# Reading a nanobody interface, one mutation at a time

The target is a stress-response A/B barrel domain-containing protein. The binder is a 112-residue nanobody. Numbering is sequential along each chain, not an antibody scheme. Structures and binding verdicts here are all computed, and nothing has been measured.

Target sequence: MILHQVAFTWRESVSDDDVRALTAALTEMATQIPSIRSYVAAPNLRVRPSDVDYAIAAIVDDEAGLAGYLDHPAHLAVYESHLGPMLASRHASQLPLSAGTLTA

Starting nanobody sequence: EVQLVESGGGLVQAGGSLRLSCVASGIIIEGSEMAWYRQPPGNERDWVATISGSHSVSADSVKGRFTVSRDNAKNTLYLQMNSLEPEDTATYYCWDEDRNIWGQGTLVTVSS

Predicted structure:
């Protein structure tokens, strides 16, 4: 399995309402994309000082599953409605993940 | 050296067309999420369009007029801009969203 993580920073014009709308849209998107096993999207808690405004994490089976997620029309619709106008920067990583190693 | 280099900007009259190119070197852009942004004079960068795989989305302000595409053999991202309007005047940047690498920009000026 693969853990896909993305950290975002926002443009100065982005409001708390914009972020809430994005979170709702990403949550709905994740229900529409079959290759996503698990998904979280939220503002950074900033328990430690950080320049990152927001992050997501997704669990998919393999590289084909990741491509199926990232190239999915539902994912691009979130860019069109939310992420495109909001983003200042983005950093992504993919980690190998064994079953049961990350649990709530 | 890793670079994204935009070209194809210039002066054009309203209603005209331009095609911008973004040539990548030191990286392969096939498979990356790639985008175009623009910065009007005195303003923040605004999103224009994003391409991922074979799918693309664009801002409402350019929908139907601008088309983003990619030529993997040439390692190049394109922006076809039709029916240009004076408010399209900006410096246009390409962005590799996965690597967080920006180009230096190409200026487009649309005269009335």
């Amino acid at each position: 399995m693969i853990l896909h993580q993305v950290a975002f920073t926002w443009r100065e014009s982005v409001s708390d309402d914009d972020v809430r709308a994005l979170t709702a849209a990403l949550t709905e998107m994740a229900t529409q994309i079959p290759s996503i096993r698990s998904y979280v999207a939220a503002p950074n808690l900033r328990v430690r000082p950080s320049d990152v405004d927001y992050a997501i994490a997704a669990i998919v089976d393999d590289e084909a599953g990741l491509a199926g997620y990232l190239d999915h029309p539902a994912h691009l619709a979130v860019y069109e409605s939310h992420l495109g106008p909001m983003l200042a920067s983005r950093h992504a990583s993919q980690l190998p993940l064994s079953a049961g190693t990350l649990t709530a | 050296e890793v670079q994204l280099v935009e070209s194809g900007g210039g002066l054009v009259q309203a209603g005209g067309s331009l095609r911008l190119s973004c040539v990548a070197s030191g990286i392969i852009i096939e498979g990356s999420e790639m985008a175009w942004y623009r910065q009007p004079p005195g303003n923040e960068r605004d999103w224009v369009a994003t391409i991922s795989g074979s799918h693309s989305v664009s801002a409402d302000s350019v929908k139907g007029r601008f088309t983003v595409s990619r030529d993997n053999a040439k390692n190049t991202l394109y922006l076809q801009m039709n029916s240009l309007e004076p408010e399209d005047t900006a410096t246009y940047y390409c962005w590799d969203e996965d690597r967080n690498i920006w180009g230096q920009g190409t200026l487009v000026t649309v005269s009335s």

In the starting model, the nanobody lies across a helical stretch of the target (Leu70 to Pro85) and a neighboring strand (Ala88 to His91). CDR2 faces the helices, CDR3 reaches the strand, and CDR1 adds Glu33. The framework helps too: Glu44 and Asp46 form salt bridges with the target's Arg11, Lys63 pairs with Glu80, and Trp47 packs against Glu80, Gly84 and Pro85.

Each step below tests mutations on the reference, the best design so far. A variant that ranks better replaces it; otherwise the reference stays.

## 1. Ser52 and Asn100

Problem: What happens with alanine in place of Ser52 in CDR2 and phenylalanine in place of Asn100 in CDR3?

Solution: The variant is a poorer predicted binder. In the reference, the Ser52 side chain hydrogen-bonds to the target's Asp71 and to the backbone of Leu70, while Asn100 hydrogen-bonds to His91 and packs against Arg90 and His91. Neither new side chain can hydrogen-bond, which may be the cost. The variant's own pose is too uncertain to read.

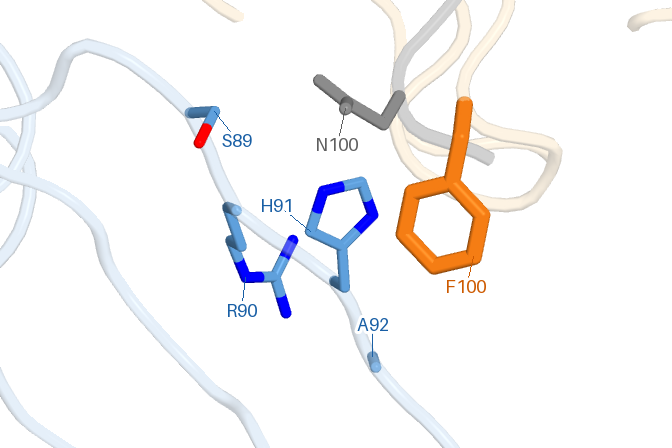
Phenylalanine (orange) in place of Asn100 (gray), near the target's Ser89, Arg90 and His91 (blue). These views use one predicted model apiece and draw its polar contacts as dashes; the text goes by what most predictions agree on, which may be fewer bonds.

## 2. His55 and Glu97

Problem: Can tyrosine in place of His55 in CDR2 work alongside leucine in place of Glu97 in CDR3?

Solution: The pair ranks about level with the reference, which stays. Tyr55 keeps the packing on the target's Leu76 and adds Pro73. Leu97 gives up a hydrogen bond to Tyr79 but still packs there, adds packing on Arg90, and keeps its backbone hydrogen bond to Arg90. Gains and losses plausibly cancel.

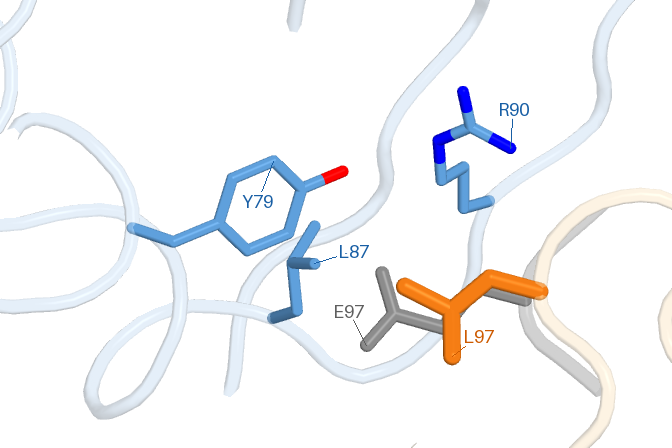
Leucine in place of Glu97, with the target's Tyr79, Leu87 and Arg90.

## 3. Ser52, Glu97 and Asn100

Problem: How does the reference respond to glycine in place of Ser52, aspartate in place of Glu97 and phenylalanine in place of Asn100?

Solution: It ranks worse. Ser52 bonds to Leu70 and Asp71 on the target, Glu97 to Tyr79 and Arg90, and Asn100 to His91. Glycine has no side chain to offer Asp71, a likely loss. With three mutations and no trustworthy pose, the blame cannot be divided.

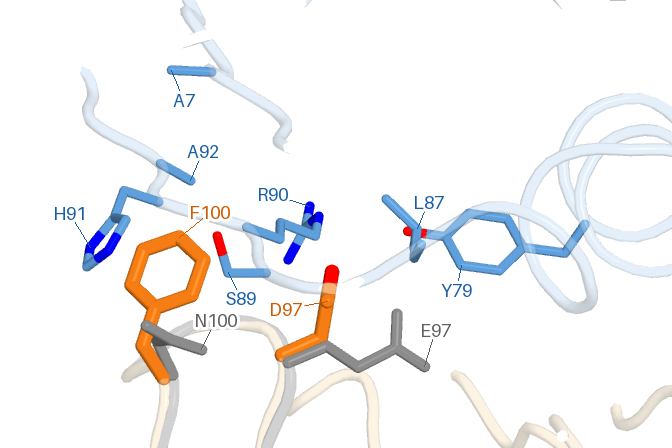
Phenylalanine in place of Asn100 and aspartate in place of Glu97, laid onto the earlier design's pose, near the target's Tyr79, Arg90 and His91.

## 4. Thr50 and Ser58

Problem: Do smaller CDR2 residues fit, with serine in place of Thr50 and glycine in place of Ser58?

Solution: This is a poorer predicted binder. Thr50 packs on the target's Tyr79, whereas Ser58 sits at the edge and only grazes Glu80. Serine lacks threonine's methyl group, so weaker packing on Tyr79 is a reasonable suspicion, but the variant's contacts are not reliably modelled.

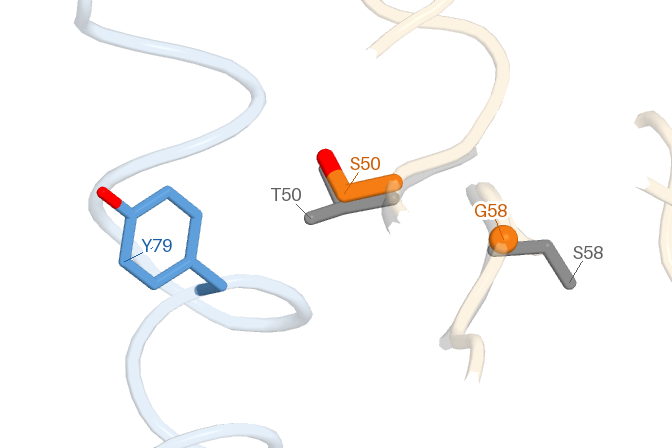
Serine in place of Thr50 and glycine in place of Ser58, with the target's Tyr79.

## 5. Val57 and Asn100

Problem: What if methionine stands in place of Val57 in CDR2, and glutamate in place of Asn100 in CDR3?

Solution: The variant ranks worse. Val57 packs on the target's Leu76 and Glu80, and Asn100 holds His91 and Arg90. Methionine is still nonpolar, and glutamate's charge is opposite to that of Arg90, so simple chemistry does not explain the drop. Nor does the model, which yields no dependable pose.

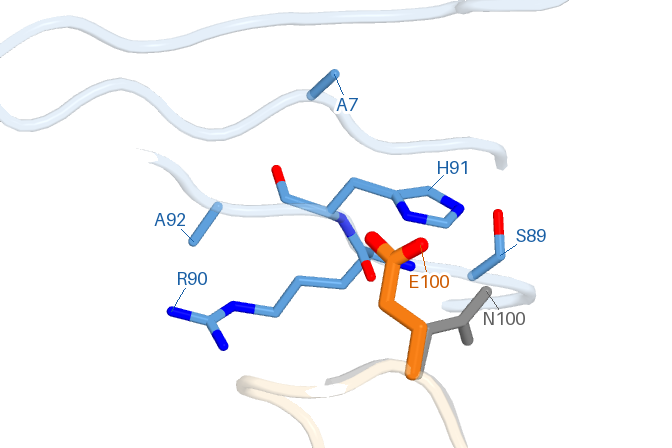
Glutamate in place of Asn100, laid onto the earlier design's pose, near the target's Ser89, Arg90 and His91.

## 6. Glu33, Val57 and Asn100

Problem: Is there room for tryptophan in place of Glu33 in CDR1, arginine in place of Val57 and glutamine in place of Asn100?

Solution: The triple mutant is a poorer predicted binder. Glu33 forms a salt bridge with the target's Arg90, Val57 packs on Leu76 and Glu80, and Asn100 bonds to His91. Arginine puts a charge where a nonpolar side chain met Leu76, a possible mismatch. The new contacts remain unknown, and the three effects cannot be separated.

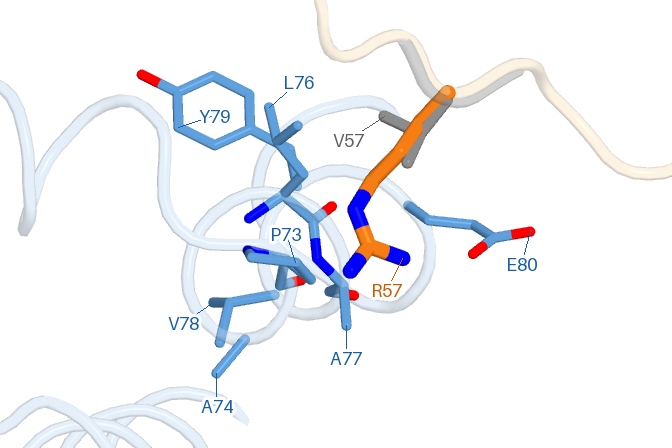
Arginine in place of Val57, laid onto the earlier design's pose, near the target's Pro73, Leu76 and Glu80.

## 7. Gly53, Ser58 and Glu97

Problem: What do serine in place of Gly53, valine in place of Ser58 and aspartate in place of Glu97 do together?

Solution: Together they rank worse. Gly53 makes a backbone hydrogen bond to the target's Asp71, Ser58 hardly reaches Glu80, and Glu97 bonds to Tyr79. Aspartate keeps the charge of Glu97 on a shorter side chain, so it may reach Tyr79 less well. That stays a guess, since the pose is not settled.

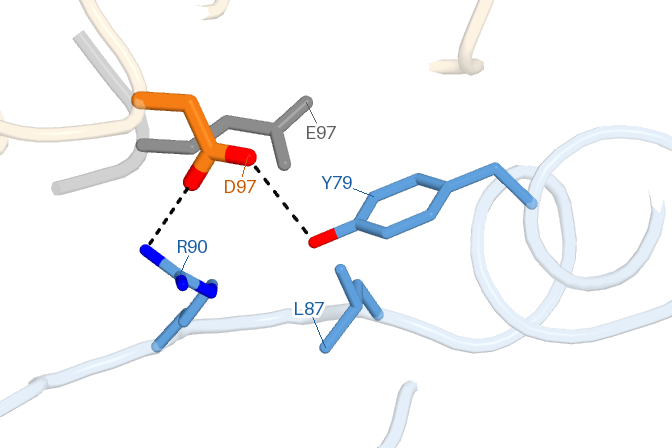
Aspartate in place of Glu97, with the target's Tyr79, Leu87 and Arg90.

## 8. Ser52, Val57 and Asn100

Problem: Does the interface accept arginine in place of both Ser52 and Asn100, with proline in place of Val57?

Solution: The result is a poorer predicted binder. The reference uses Ser52 to bond with the target's Leu70 and Asp71, Val57 to pack on Leu76, and Asn100 to bond with His91. An arginine at position 100 would sit near the target's Arg90, and like charges repel, which may contribute. No clear pose emerges to test this.

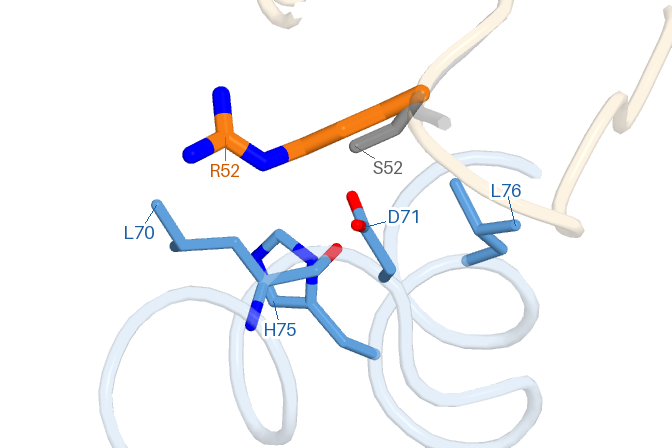
Arginine in place of Ser52, laid onto the earlier design's pose, near the target's Leu70, Asp71 and Leu76.

## 9. Asp98 and Asn100

Problem: What follows from lysine in place of Asp98 and leucine in place of Asn100, both in CDR3?

Solution: The variant ranks worse. Asp98 forms a salt bridge with the target's Arg90, beside Asn100's contacts with Arg90 and His91. Lysine reverses the charge, so attraction to Arg90 probably becomes repulsion. Leucine also cannot hydrogen-bond to His91, and the two changes were not tested apart.

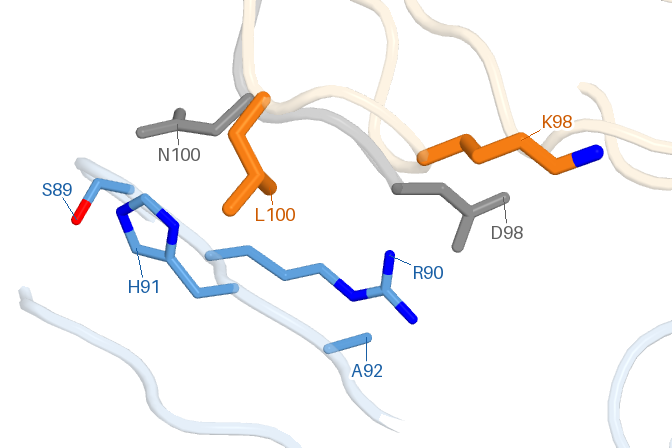
Leucine in place of Asn100 and lysine in place of Asp98, laid onto the earlier design's pose, near the target's Arg90 and His91.

## 10. Glu33 and His55

Problem: How does the design fare with methionine in place of Glu33 in CDR1 and valine in place of His55 in CDR2?

Solution: It ranks far better and becomes the new reference. Glu33's salt bridge with the target's Arg90 is gone, but Met33 packs on His75 and Tyr79. Val55 packs on Pro73 as well as Leu76, and the binder's Thr50 and Ser52 now also pack on Leu76. Nonpolar side chains appear to suit this helical surface, though the pair shares the credit.

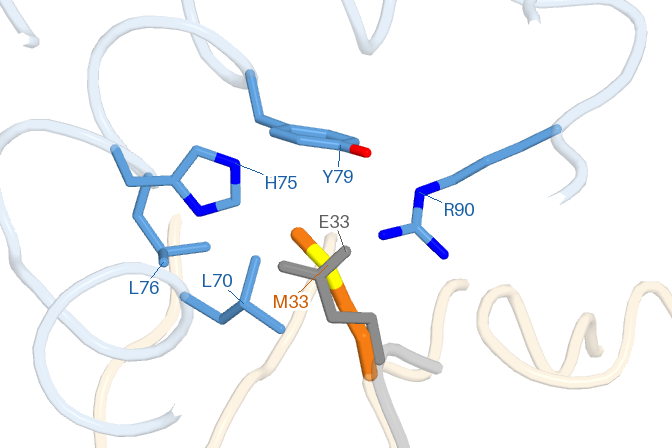
Methionine in place of Glu33, with the target's His75, Tyr79 and Arg90.

## 11. Thr50 and Asn100

Problem: Can the new reference take methionine in place of Thr50 and threonine in place of Asn100?

Solution: It becomes a poorer predicted binder. Met50 still packs on the target's Tyr79 but leaves Leu76. Thr100 loses both the hydrogen bond and the packing with His91, only brushing Arg90. Nearby, Glu97 gains packing on Arg90 while Trp95 loses it. The lost hold on His91 is a likely part of the cost.

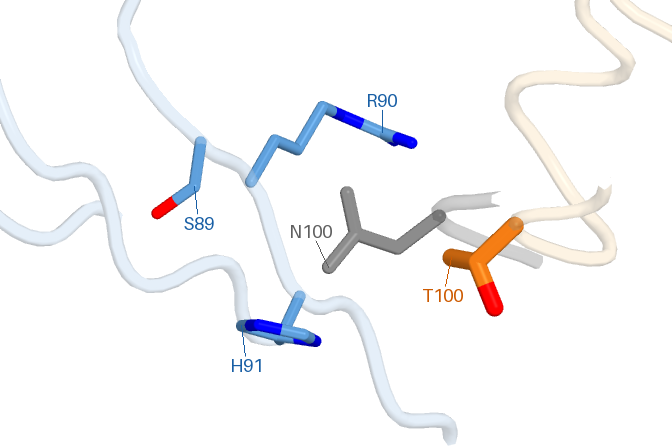
Threonine in place of Asn100, with the target's Ser89, Arg90 and His91.

## 12. Gly53 and Ser58

Problem: What changes with serine in place of Gly53 and proline in place of Ser58, both in CDR2?

Solution: The variant ranks worse, even though Ser53 hydrogen-bonds to the target's Asp71 through both backbone and side chain. Pro58, like Ser58, just grazes Glu80. Elsewhere, Met33 no longer packs on His75, and Thr50 and Ser52 no longer pack on Leu76. The new polar contacts probably do not repay that lost nonpolar packing.

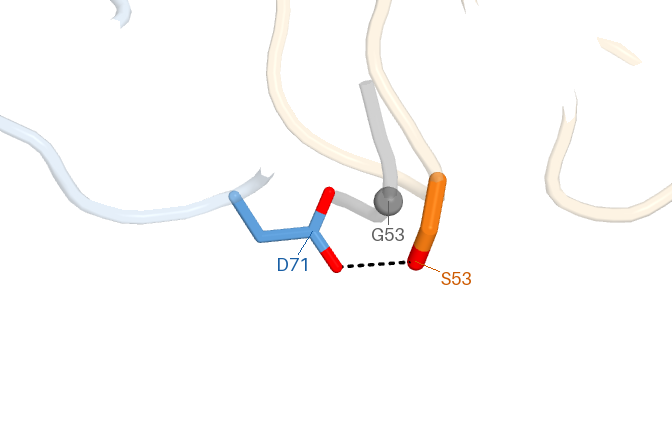
Serine in place of Gly53, with the target's Asp71.

## 13. Ile29 and Glu97

Problem: What does leucine do in place of both Ile29 in CDR1 and Glu97 in CDR3?

Solution: This is a far better predicted binder, and it becomes the reference. Residue 29 has no steady target contact before or after. Leu97 trades a hydrogen bond to the target's Tyr79 for packing on Arg90, while keeping its packing on Tyr79 and its backbone bond to Arg90. A nonpolar side chain may suit Tyr79's ring, but Leu97 brought no clear gain in step 2, so its partners may matter.

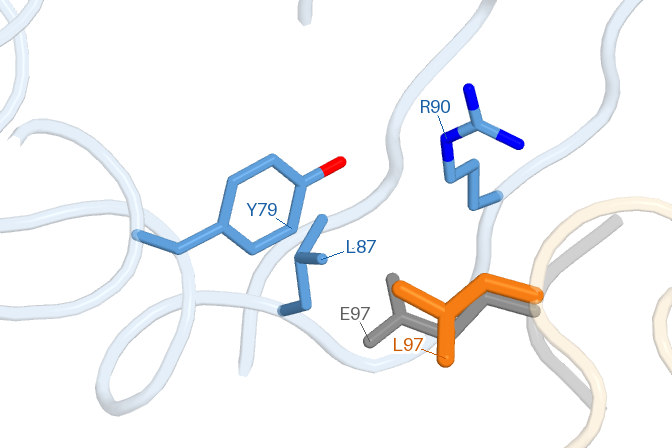
Leucine in place of Glu97, with the target's Tyr79, Leu87 and Arg90.

## 14. Thr50, Val55 and Val57

Problem: How does CDR2 cope with serine in place of Thr50, aspartate in place of Val55 and alanine in place of Val57?

Solution: The variant ranks far worse. Ser50 barely meets the target's Leu76, and Asp55 keeps Leu76 but loses Pro73. Ala57 retains contact with both Leu76 and Glu80. A charged aspartate among nonpolar neighbors is a plausible culprit, though all three mutations arrive together.

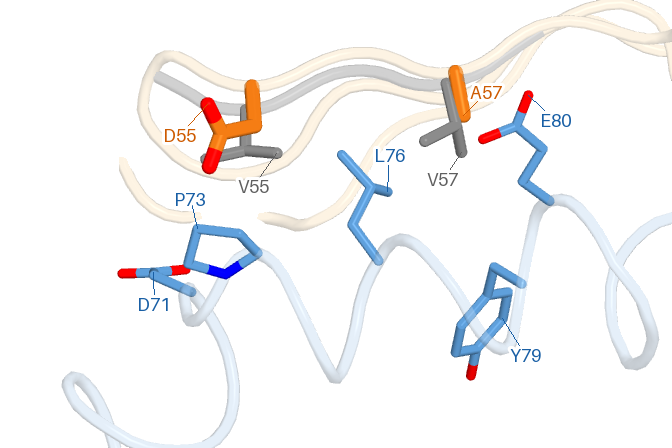
Alanine in place of Val57 and aspartate in place of Val55, with the target's Pro73, Leu76 and Glu80.

## 15. Ser58 and Asn100

Problem: Would asparagine in place of Ser58 and tyrosine in place of Asn100 serve the reference?

Solution: They make a poorer predicted binder. Tyr100 packs on the target's Ser89 and His91 but loses the hydrogen bond to His91 and the packing on Arg90. Trp95 also leaves Arg90, and Leu97 stops packing on Tyr79 and Arg90. Thr50 gains Tyr79, and Asn58 stays marginal. Tyrosine's bulk may disturb the rest of CDR3.

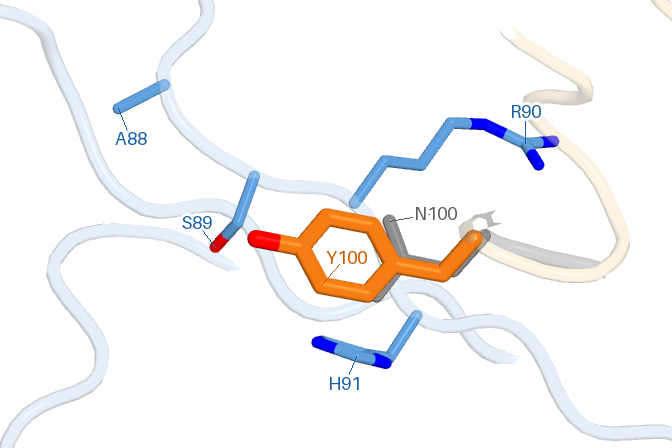
Tyrosine in place of Asn100, with the target's Ser89, Arg90 and His91.

## 16. Ser32, Ser54 and Ser58

Problem: What comes of histidine in place of Ser32 in CDR1, with glutamate in place of Ser54 and tyrosine in place of Ser58 in CDR2?

Solution: The triple mutant ranks better and is carried forward as the reference. Yet His32 and Glu54 have no steady target contact, and Tyr58 only skims Glu80. The one contact gained is Thr50 packing on the target's Tyr79. The contacts do not explain the improvement, and no single mutation can claim it.

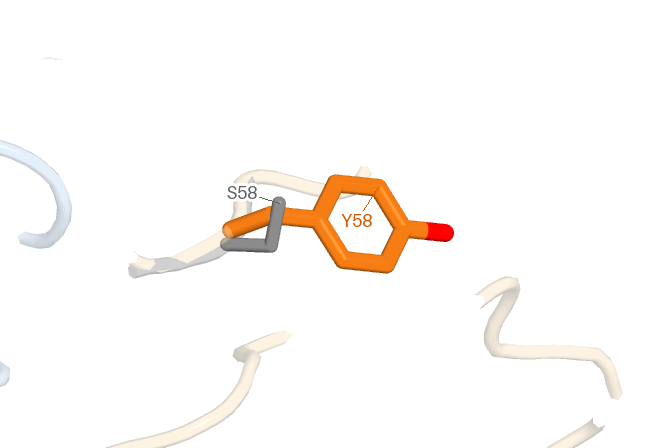
Tyrosine in place of Ser58, with no target residue close enough to be drawn.

## 17. Gly53 and Asp98

Problem: What if isoleucine stands in place of Gly53 and histidine in place of Asp98?

Solution: The variant is a far poorer predicted binder. Ile53 packs on the target's Asp71 but loses the backbone hydrogen bond there. His98 loses the salt bridge with Arg90. The damage spreads: Thr50 leaves Leu76, Val55 leaves Pro73, and Ser52 drops its bond to the Leu70 backbone. Isoleucine's bulk may push CDR2 away, but the shares are unresolved.

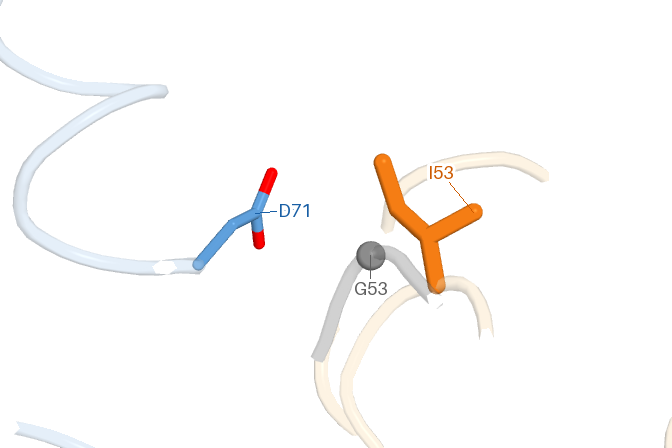
Isoleucine in place of Gly53, with the target's Asp71.

## 18. Asp98 and Asn100

Problem: Can serine stand in place of both Asp98 and Asn100 in CDR3?

Solution: The double mutant ranks worse. Ser98 scarcely touches the target's Arg90, and Ser100 bonds to the Arg90 backbone and packs on His91, without Asn100's hydrogen bond to His91. Trp95 also loses its packing on Arg90. Serine carries no charge, so the missing salt bridge is a likely cause.

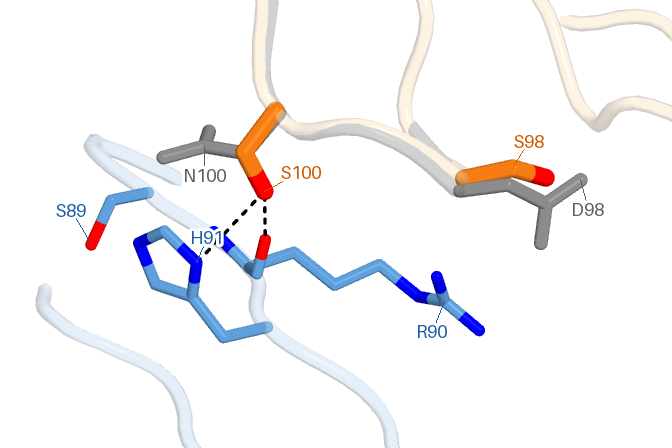
Serine in place of Asn100 and Asp98, with the target's Ser89, Arg90 and His91.

## The final design

The overall best is the reference set in step 16, which ranks far better than the start. It carries Leu29, His32, Met33, Glu54, Val55, Tyr58 and Leu97.

Final nanobody sequence: EVQLVESGGGLVQAGGSLRLSCVASGIILEGHMMAWYRQPPGNERDWVATISGEVSVYADSVKGRFTVSRDNAKNTLYLQMNSLEPEDTATYYCWDLDRNIWGQGTLVTVSS

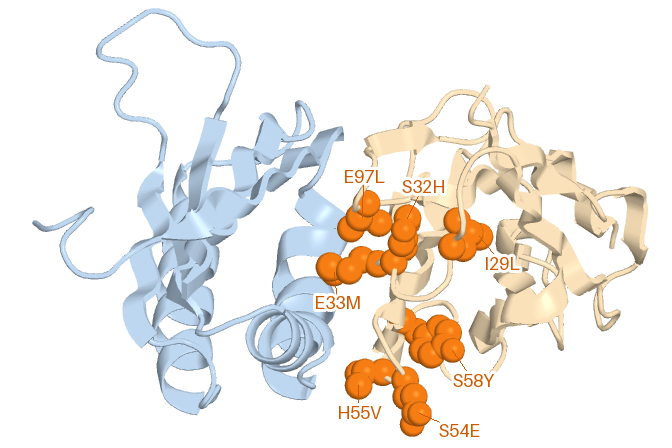
The whole final complex, target pale blue and binder pale orange, with side chains that differ from the start as orange spheres.

## What this target wants from a binder

The predictions favor a nonpolar CDR1 and CDR2 surface against the target's Pro73, Leu76 and Tyr79. Methionine at 33 and valine at 55 arrive together in a large gain, and aspartate at 55 appears in a large loss. Keep valine at 57 and threonine at 50, since every substitution tried there ranks worse, always in company.

Next to that surface, keep a small hydrogen-bonding serine at 52 for Leu70 and Asp71, and glycine at 53. Larger residues at 53 fare worse, even when serine adds a hydrogen bond.

Near the strand, the predictions favor a negative charge at 98 for Arg90 and asparagine at 100 for His91. Nine variants replace Asn100, with large, small, charged and nonpolar residues, and none ranks better, though none tests it alone. Leucine at 97 looks favorable, but its benefit seems to depend on its partners.

Avoid positive charge facing Arg90 and negative charge facing Pro73 and Leu76. Treat positions 29, 32, 54 and 58 as open questions, because their contacts do not account for the gains they accompany. The framework contacts with Arg11, Glu80 and Gly84 persist throughout the final model but were never varied, so their importance is untested.